# Fitting a nanobody to a bacterial nucleotidyltransferase domain

The target is a bacterial protein containing a polymerase beta nucleotidyltransferase domain.

Target sequence: MNNAEFGLGEAVIRSVLEVFSAHPEVDEVILYGSRAKGNYKEGSDIDLTMKGKDLNFSLLSTINQQLYDLPIPYTVDLSILSNISNANLVEHIHRVGKVFYSKEAYAKR

Its site spans helices, strands and loops, and mixes acidic, aromatic and aliphatic side chains. The binder is a 115-residue nanobody.

Starting binder sequence: QVQLQESGGGLVQAGGSLRLSCAVSGITISEANAYWYRQAPGKQRELVAIIYRRGFTQYADSAKGRFTISRDNTKNTVYLQMDNLKPEDTAVYYCNAQYSVRRYWGQGTQVTVSS

The predicted pose of the binder on its target:
């Protein structure tokens, strides 16, 4: 059960989801990296990338600050998927990425 | 103690170039995400460029095609190469590193672009 939650406690996940839910420009957030693959270590980063129509660097900076301000013991790496030009990284995200946040799914809970 | 010290700012004519350096001590920059921010007088501080510990980069629209963030892990230093500078780039530029659960800021370096 806890492995399906990427090795993160429920309170950590809820805190991070609440940040994204305040920003309607964010349609989805994809988790990738070791936590998506299941080979994370206890202190591994949370690697996230955002999908959305009107995402920009100002919004990225705002959300990044809000995640930093959370009282959680993890570093969150946050990017905008459409701005990633490294083809190998994009392929990795498509292959192993897991939906971490969906605006539509979050609204139903 | 962690220190980030920016250098390389100054006065340059429009169309010119500058290379900013951020010398980092107290943490290993290859294990951090590094950021360049800027703040023009009377404006909010804005994020300009990121280099992630994984090595990929992202840029604000205002910087794309003109600015390049990079790092030299052997010198523990982050760079911002700024080409084709415009008066609108005039600002104090700040280096920031996110290492573990903490963020560290430099004191900033002034870039002034004259027409």
């Amino acid at each position: 059960m806890n492995n399906a939650e990427f090795g993160l406690g429920e309170a950590v996940i809820r805190s991070v989801l609440e940040v994204f839910s305040a920003h309607p420009e964010v349609d989805e957030v994809i988790l990738y990296g070791s936590r998506a693959k299941g080979n994370y270590k206890e202190g591994s980063d949370i690697d996230l990338t955002m999908k959305g129509k009107d995402l920009n660097f100002s919004l990225l900076s705002t959300i990044n600050q809000q995640l930093y301000d959370l009282p959680i013991p993890y570093t969150v790496d946050l990017s905008i998927l459409s701005n990633i030009s490294n083809a190998n990284l994009v392929e990795h995200i498509h292959r192993v990425g897991k939906v971490f946040y969906s605006k539509e799914a979050y609204a139903k809970r | 103690q962690v220190q980030l010290q920016e250098s390389g700012g100054g006065l340059v004519q429009a169309g010119g170039s500058l290379r900013l350096s951020c010398a980092v001590s107290g943490i290993t920059i290859s294990e951090a995400n590094a950021y360049w921010y800027r703040q023009a007088p009377g404006k909010q501080r804005e994020l300009v460029a990121i280099i992630y510990r994984r090595g990929f980069t992202q840029y604000a629209d205002s910087a794309k095609g003109r600015f390049t963030i990079s790092r030299d892990n052997t010198k523990n230093t982050v760079y911002l190469q700024m080409d084709n500078l415009k008066p609108e780039d005039t600002a104090v530029y700040y280096c920031n590193a996110q290492y573990s659960v903490r963020r560290y800021w430099g004191q900033g370096t002034q870039v002034t672009v004259s027409s």

Numbering runs sequentially along each chain, not by an antibody scheme. At the outset, the binder's CDR2 loop reaches the target's Asp45, Asp47, Phe57 and the stretch from Leu78 to Ile80. CDR1 meets target Asn64 and Asp77, while CDR3 lies against target Tyr68 and Pro73 to Thr75.

Every structure and binding outcome here is computed, and none is measured. Each step makes paired replacements in the template, meaning the best binder so far.

## Step 1: Positions 98 and 103

What does Gln98Leu/Arg103Tyr do to predicted affinity? It raises it, and this variant becomes the template.

In CDR3, Leu98 keeps glutamine's contact with target Thr75 and also reaches target Tyr68, where Tyr103 takes over from arginine. A less polar surface plausibly suits that aromatic ring. Binder Val101 gains a backbone hydrogen bond to target Thr75 as Ser100 loses one, and slips off target Pro73. Binder Tyr35 loses its hydrogen bond to target Asn64.

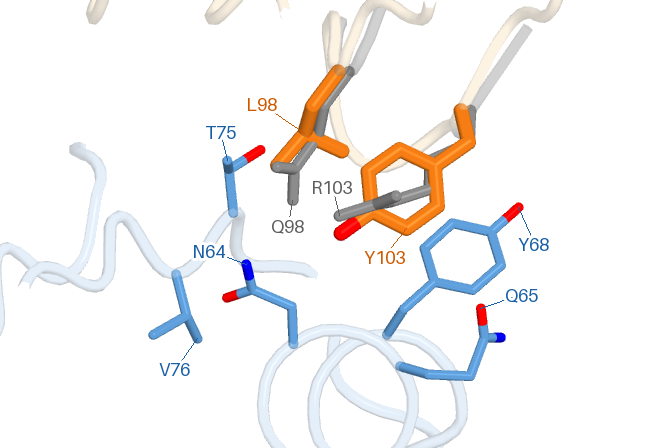
Gln98Leu/Arg103Tyr near target Asn64, Tyr68 and Thr75, with old side chains gray, new ones orange and target residues blue. Each close-up shows one of several predicted models, with close polar atoms joined by dashes; the discussion ignores those that don't recur across predictions.

## Step 2: Positions 52 and 102

True or false: Tyr52Trp/Arg102Tyr strengthens predicted binding. False; it gets much weaker, and the template stays.

Tyr52 in CDR2 rests against target Leu78 and Ser79 and hydrogen-bonds to the Leu78 backbone. Arg102 in CDR3 only grazes target Tyr68. The variant cannot be placed reliably, but tryptophan's larger ring and missing hydroxyl are reasonable suspects.

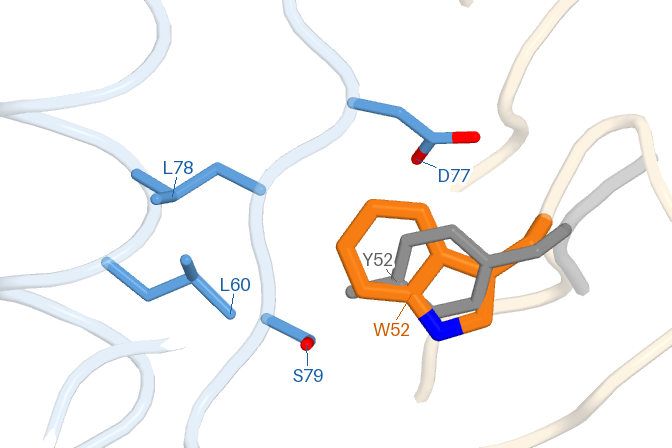
Tyr52Trp beside target Leu60, Leu78 and Ser79.

## Step 3: Positions 52 and 103

Which way does predicted affinity move with Tyr52Ala/Tyr103Thr? Sharply downward, so neither is kept.

These replacements remove the rings that meet target Leu78 and Ser79 on one side and target Tyr68 on the other. No dependable complex emerges, and either loss could be responsible.

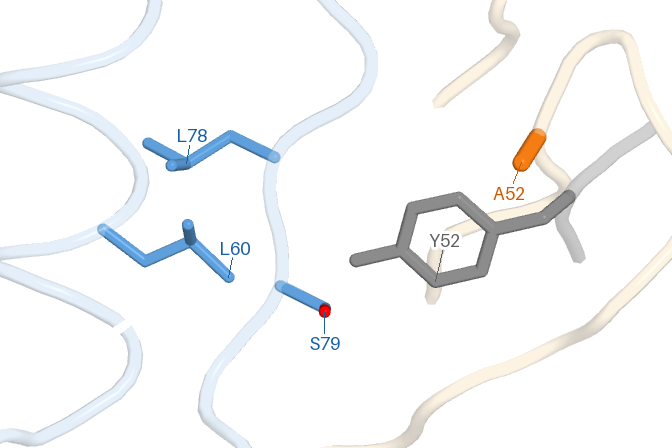
Tyr52Ala beside target Leu60, Leu78 and Ser79.

## Step 4: Positions 29 and 103

What is the binding consequence of Ile29Val/Tyr103Phe? Greatly reduced binding is predicted, and the template stands.

Position 29 in CDR1 has no stable target contact with either side chain, and Phe103 still lies against target Tyr68. The contacts do not explain the drop.

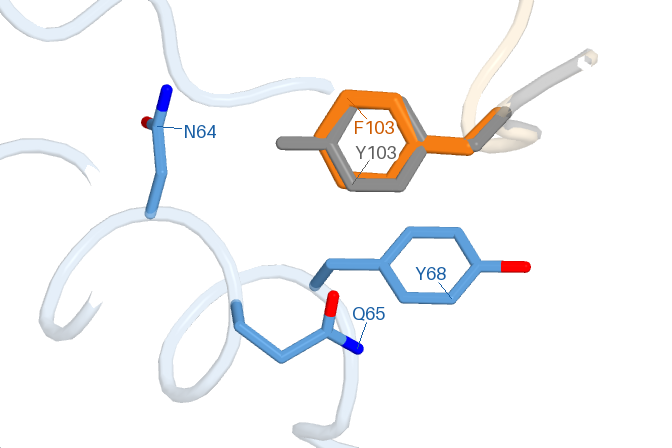
Tyr103Phe near target Asn64, Gln65 and Tyr68.

## Step 5: Positions 35 and 50

What does Tyr35Ala/Ile50Leu do to modelled affinity? It lowers it greatly, and both are dropped.

Tyr35 in CDR1 only brushes target Asn64, while Ile50 in CDR2 sits against target Phe57. The variant's placement is uncertain. Removing a ring may leave a gap, or leucine's different branching may fit poorly.

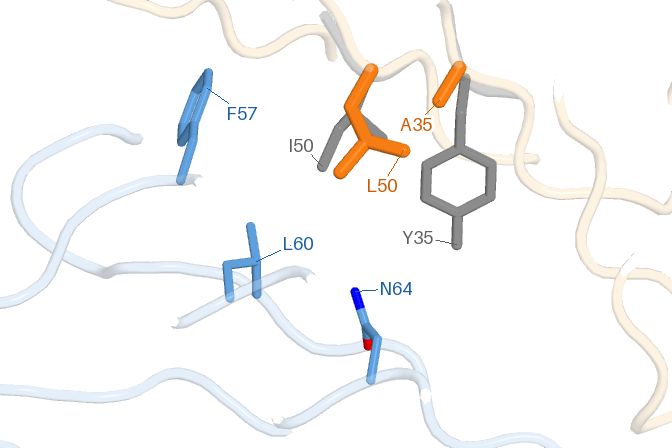
Ile50Leu and Tyr35Ala near target Phe57, Leu60 and Asn64.

## Step 6: Positions 52 and 98

True or false: Tyr52Phe/Leu98Tyr improves predicted binding. False; it weakens markedly, and the template remains.

Phe52 still touches target Leu78 and Ser79 but, lacking a hydroxyl, loses the hydrogen bond. Tyr98 keeps target Thr75 but gives up leucine's contact with target Tyr68. Binder Arg54 also leaves target Tyr32. Any of these losses may contribute.

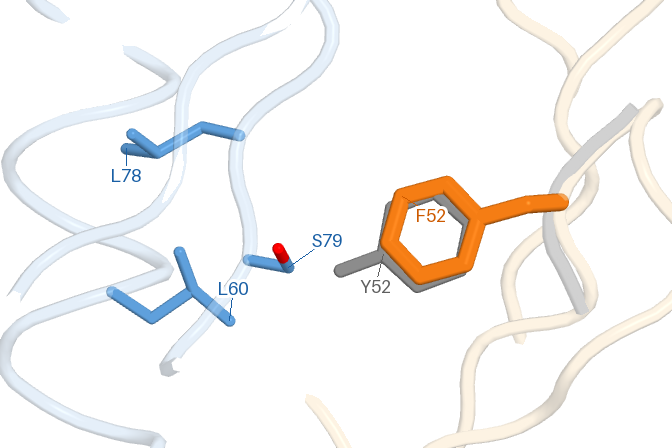
Tyr52Phe beside target Leu60, Leu78 and Ser79.

## Step 7: Positions 54 and 58

Where does computed affinity go with Arg54Pro/Gln58Glu? Far downward, so the template is unchanged.

In CDR2, Pro54 touches target Asn86 in place of arginine's contact with target Tyr32 and salt bridge to target Asp47. Glu58 stays against target Phe57 and hydrogen-bonds to target Asn83, but loses target Ser79 and the bond to the target's Ile80 backbone. Unlike glutamine, glutamate has no side-chain hydrogen to donate.

The binder shifts, gaining some CDR3 contacts but breaking Arg53's salt bridge to target Asp45. Making CDR2 more negative probably suits this acidic patch poorly.

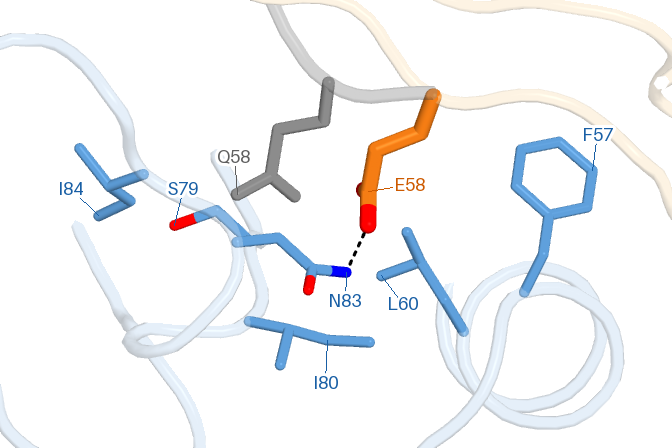
Gln58Glu among target Phe57, Ser79, Ile80 and Asn83.

## Step 8: Positions 52 and 58

How does binding fare with Tyr52Val/Gln58Val? It is predicted to be much reduced, and the variant is set aside.

Tyr52 and Gln58 hydrogen-bond to the target backbone at Leu78 and Ile80, respectively. Valine is short and offers no polar group, which may be why no convincing complex forms.

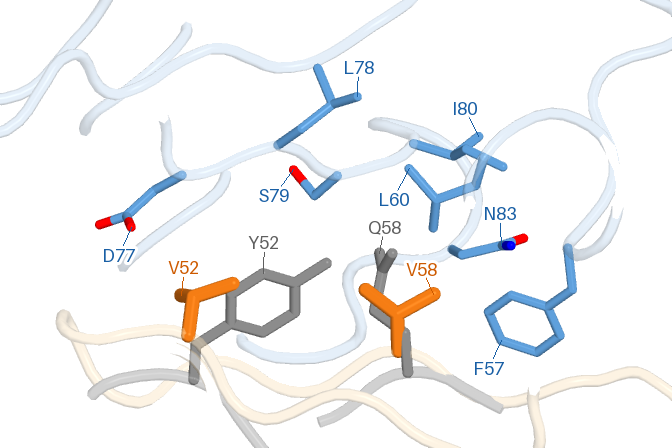
Gln58Val and Tyr52Val near target Phe57, Leu78, Ser79 and Ile80.

## Step 9: Positions 100 and 103

What does Ser100Glu/Tyr103Ser do to expected affinity? It lowers it steeply, and the template holds.

Glu100 in CDR3, like serine, only skims target Thr75. Ser103 still meets target Tyr68, and binder Arg54 loses target Tyr32. Serine's smaller surface or glutamate's added charge may be costly, but the contacts do not settle it.

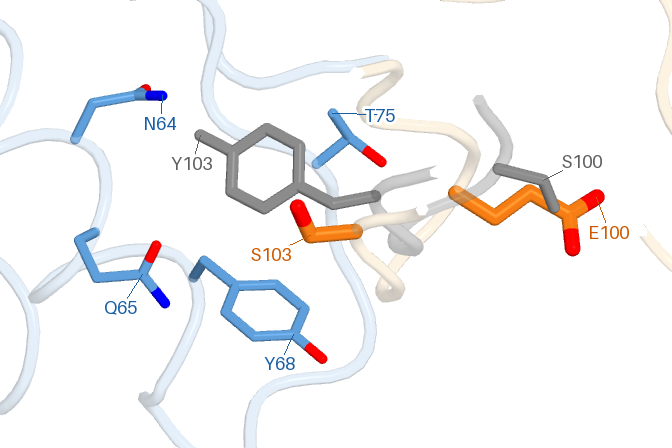
Tyr103Ser and Ser100Glu near target Tyr68 and Thr75.

## Step 10: Positions 52 and 59

True or false: Tyr52Phe/Tyr59Pro tightens modelled binding. False; it becomes far weaker, and neither is retained.

Phe52 lacks the hydroxyl for bonding to target Leu78. Tyr59 in CDR2 has only marginal contact with target Phe57 and Asn83, but proline could distort the backbone beside binder Gln58. With no trustworthy pose, both explanations remain tentative.

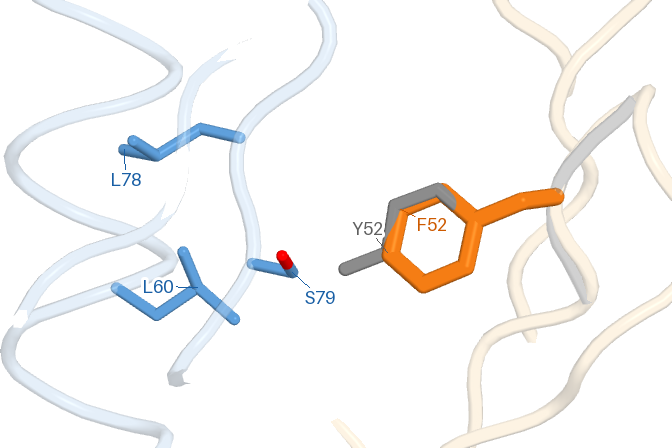
Tyr52Phe, laid onto the template's pose, beside target Leu60, Leu78 and Ser79.

## Step 11: Positions 52 and 53

Which direction does predicted affinity take with Tyr52Phe/Arg53Glu? Steeply downward, leaving the template in place.

Arg53 in CDR2 forms a salt bridge with target Asp45, which glutamate would be expected to repel. The hydroxyl that bonds to target Leu78 goes too, and the variant finds no reliable position.

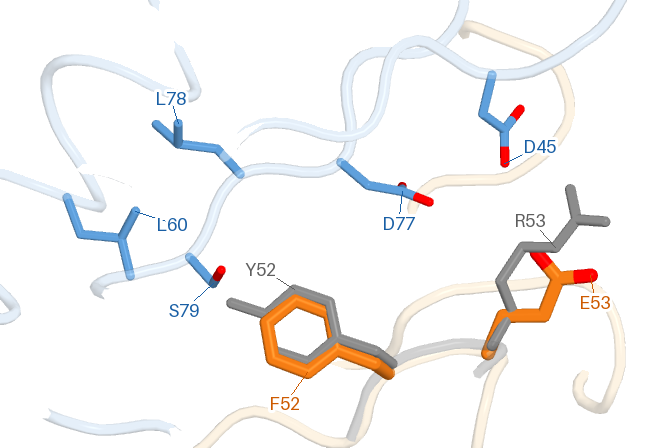
Tyr52Phe/Arg53Glu near target Asp45, Asp77, Leu78 and Ser79.

## Step 12: Positions 59 and 102

What follows for binding from Tyr59Arg/Arg102Asn? A large reduction is predicted, so the template carries on.

Arg59 grazes target Phe57 and loses tyrosine's faint contact with target Asn83. Asn102 is as marginal at target Tyr68 as arginine. Such small contact changes leave the result unexplained.

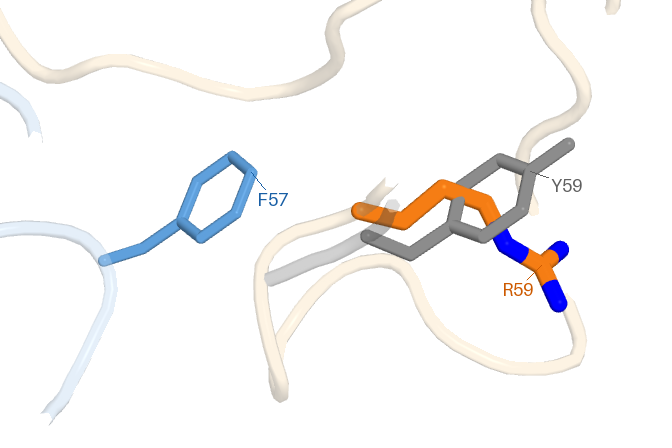
Tyr59Arg near target Phe57.

## Step 13: Positions 33 and 56

What does Asn33His/Phe56Leu do to computed affinity? It lowers it sharply, and both are discarded.

Asn33 in CDR1 can hydrogen-bond to target Asp77, and Phe56 in CDR2 nestles against target Ser79, Ile84 and Leu89. The variant's pose is unresolved. Histidine may crowd the aspartate, or leucine may cover the hydrophobic patch less fully.

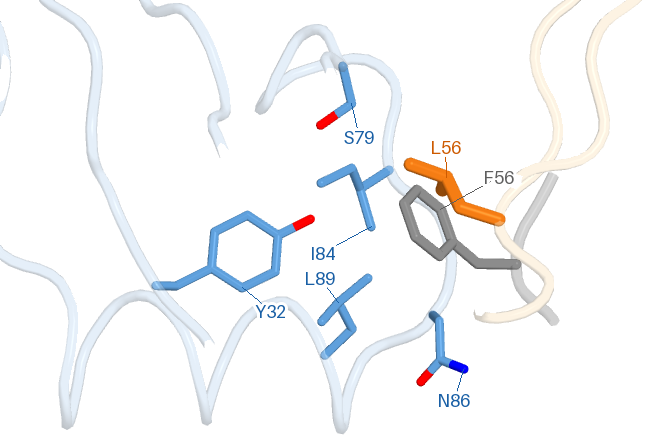
Phe56Leu near target Ser79, Ile84 and Leu89.

## Step 14: Positions 53 and 56

True or false: Arg53Trp/Phe56Arg strengthens predicted binding. False; it falls a long way, and the template stays.

Tryptophan cannot replace the salt bridge to target Asp45, while arginine brings a charge to the site of target Ile84 and Leu89. Both look mismatched, though the variant has no credible pose to confirm this.

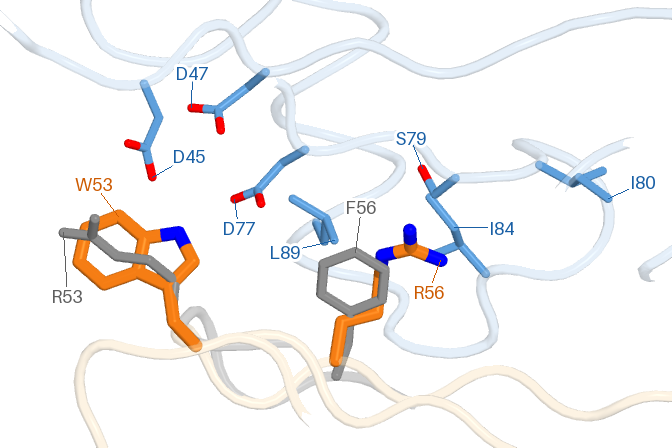
Phe56Arg and Arg53Trp, laid onto the template's pose, near target Asp45, Asp77, Ile84 and Leu89.

## Step 15: Positions 53 and 59

Which way does modelled affinity move with Arg53Lys/Tyr59Phe? Upward, and this variant becomes the template.

Lys53 preserves the salt bridge to target Asp45, without arginine's additional packing there. Phe59, like tyrosine, only brushes target Phe57 and Asn83. Charge and ring are both conserved, but the contacts reveal no source for the gain.

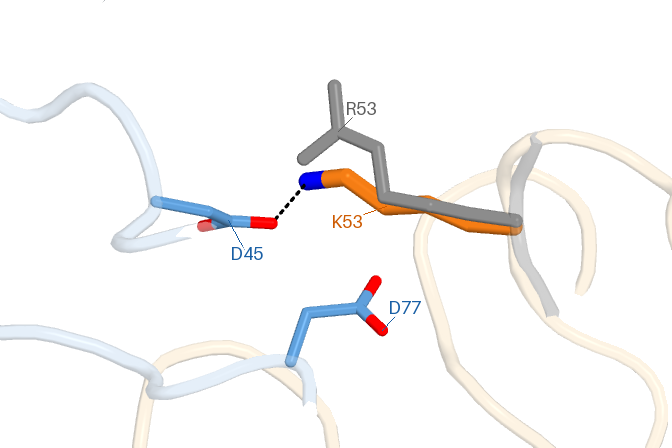
Arg53Lys near target Asp45 and Asp77.

## Step 16: Positions 33 and 101

What is the binding consequence of Asn33Thr/Val101Leu? Enhanced binding is predicted, and both enter the template.

Asn33 by now scarcely reaches target Asp77, whereas Thr33 hydrogen-bonds to it. In CDR3, Leu101 keeps valine's contacts with target Tyr74 and Thr75 and extends to target Pro73, though the backbone bond to Thr75 goes. The firmer polar contact, the longer hydrophobic side chain or both may help.

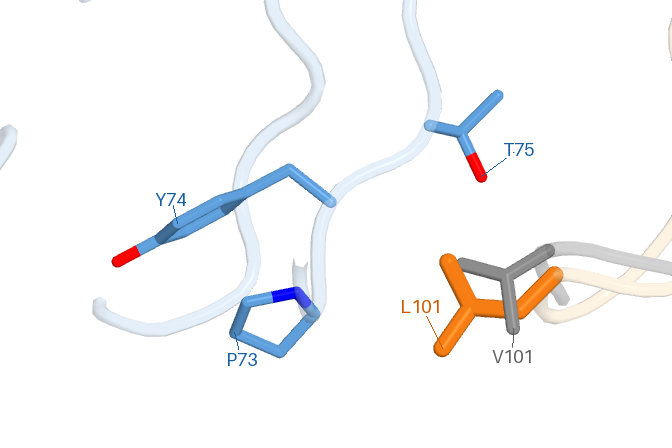
Val101Leu against target Pro73, Tyr74 and Thr75.

## Step 17: Positions 59 and 103

What does Phe59His/Tyr103Phe do to predicted affinity? It lowers it, and the template is retained.

His59 remains peripheral to target Phe57 and Asn83. Phe103 keeps both the contact and the backbone hydrogen bond that Tyr103 now makes with target Tyr68. Binder Tyr35 even regains its bond to target Asn64, and binder Ile50 reaches target Leu60, so the contacts do not account for the decline.

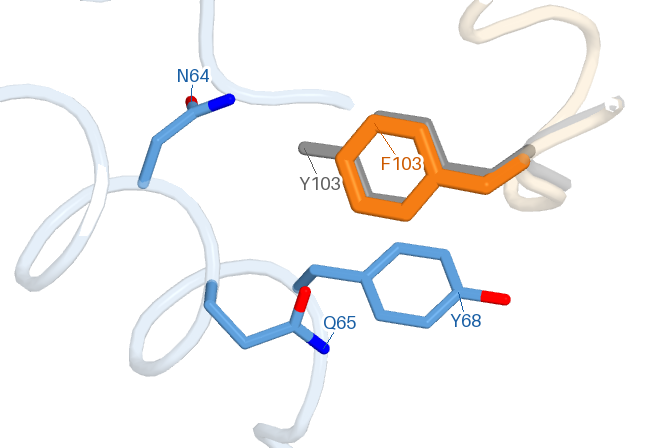
Tyr103Phe near target Asn64, Gln65 and Tyr68.

## What this target wants from a binder

The best design comes from step 16 and carries Asn33Thr/Arg53Lys/Tyr59Phe/Gln98Leu/Val101Leu/Arg103Tyr. It is predicted to bind far better than the start, with a confidently modelled interface.

Final binder sequence: QVQLQESGGGLVQAGGSLRLSCAVSGITISEATAYWYRQAPGKQRELVAIIYKRGFTQFADSAKGRFTISRDNTKNTVYLQMDNLKPEDTAVYYCNALYSLRYYWGQGTQVTVSS

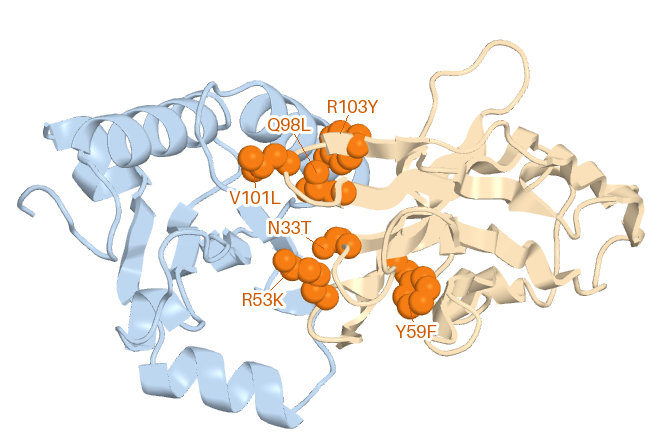
The whole final complex, with the target pale blue, the binder pale orange and side chains that differ from the start as orange spheres.

Because replacements come in pairs, no single one has an isolated effect. Taken together, the predictions favor a CDR2 with tyrosine at 52 and glutamine at 58 to bond to the target backbone at Leu78 and Ile80. They favor positive side chains at 53 and 54 for target Asp45 and Asp47, and phenylalanine at 56 for target Ile84 and Leu89. Binder Leu47, Ile50 and Ala60 supply nonpolar cover for target Phe57, and binder Lys64 bonds to target Asn83.

Elsewhere, they favor a small hydrogen-bonding threonine at 33 for target Asp77, and leucines at 98 and 101 with tyrosine at 103 for target Tyr68 and Pro73 to Thr75.

The predictions argue against replacing Tyr52 or Tyr103, even with phenylalanine, since every pair that does so fares worse. They also discourage removing CDR2's positive charges, adding acids or prolines to that loop, and assuming that a residue with little target contact is free to change.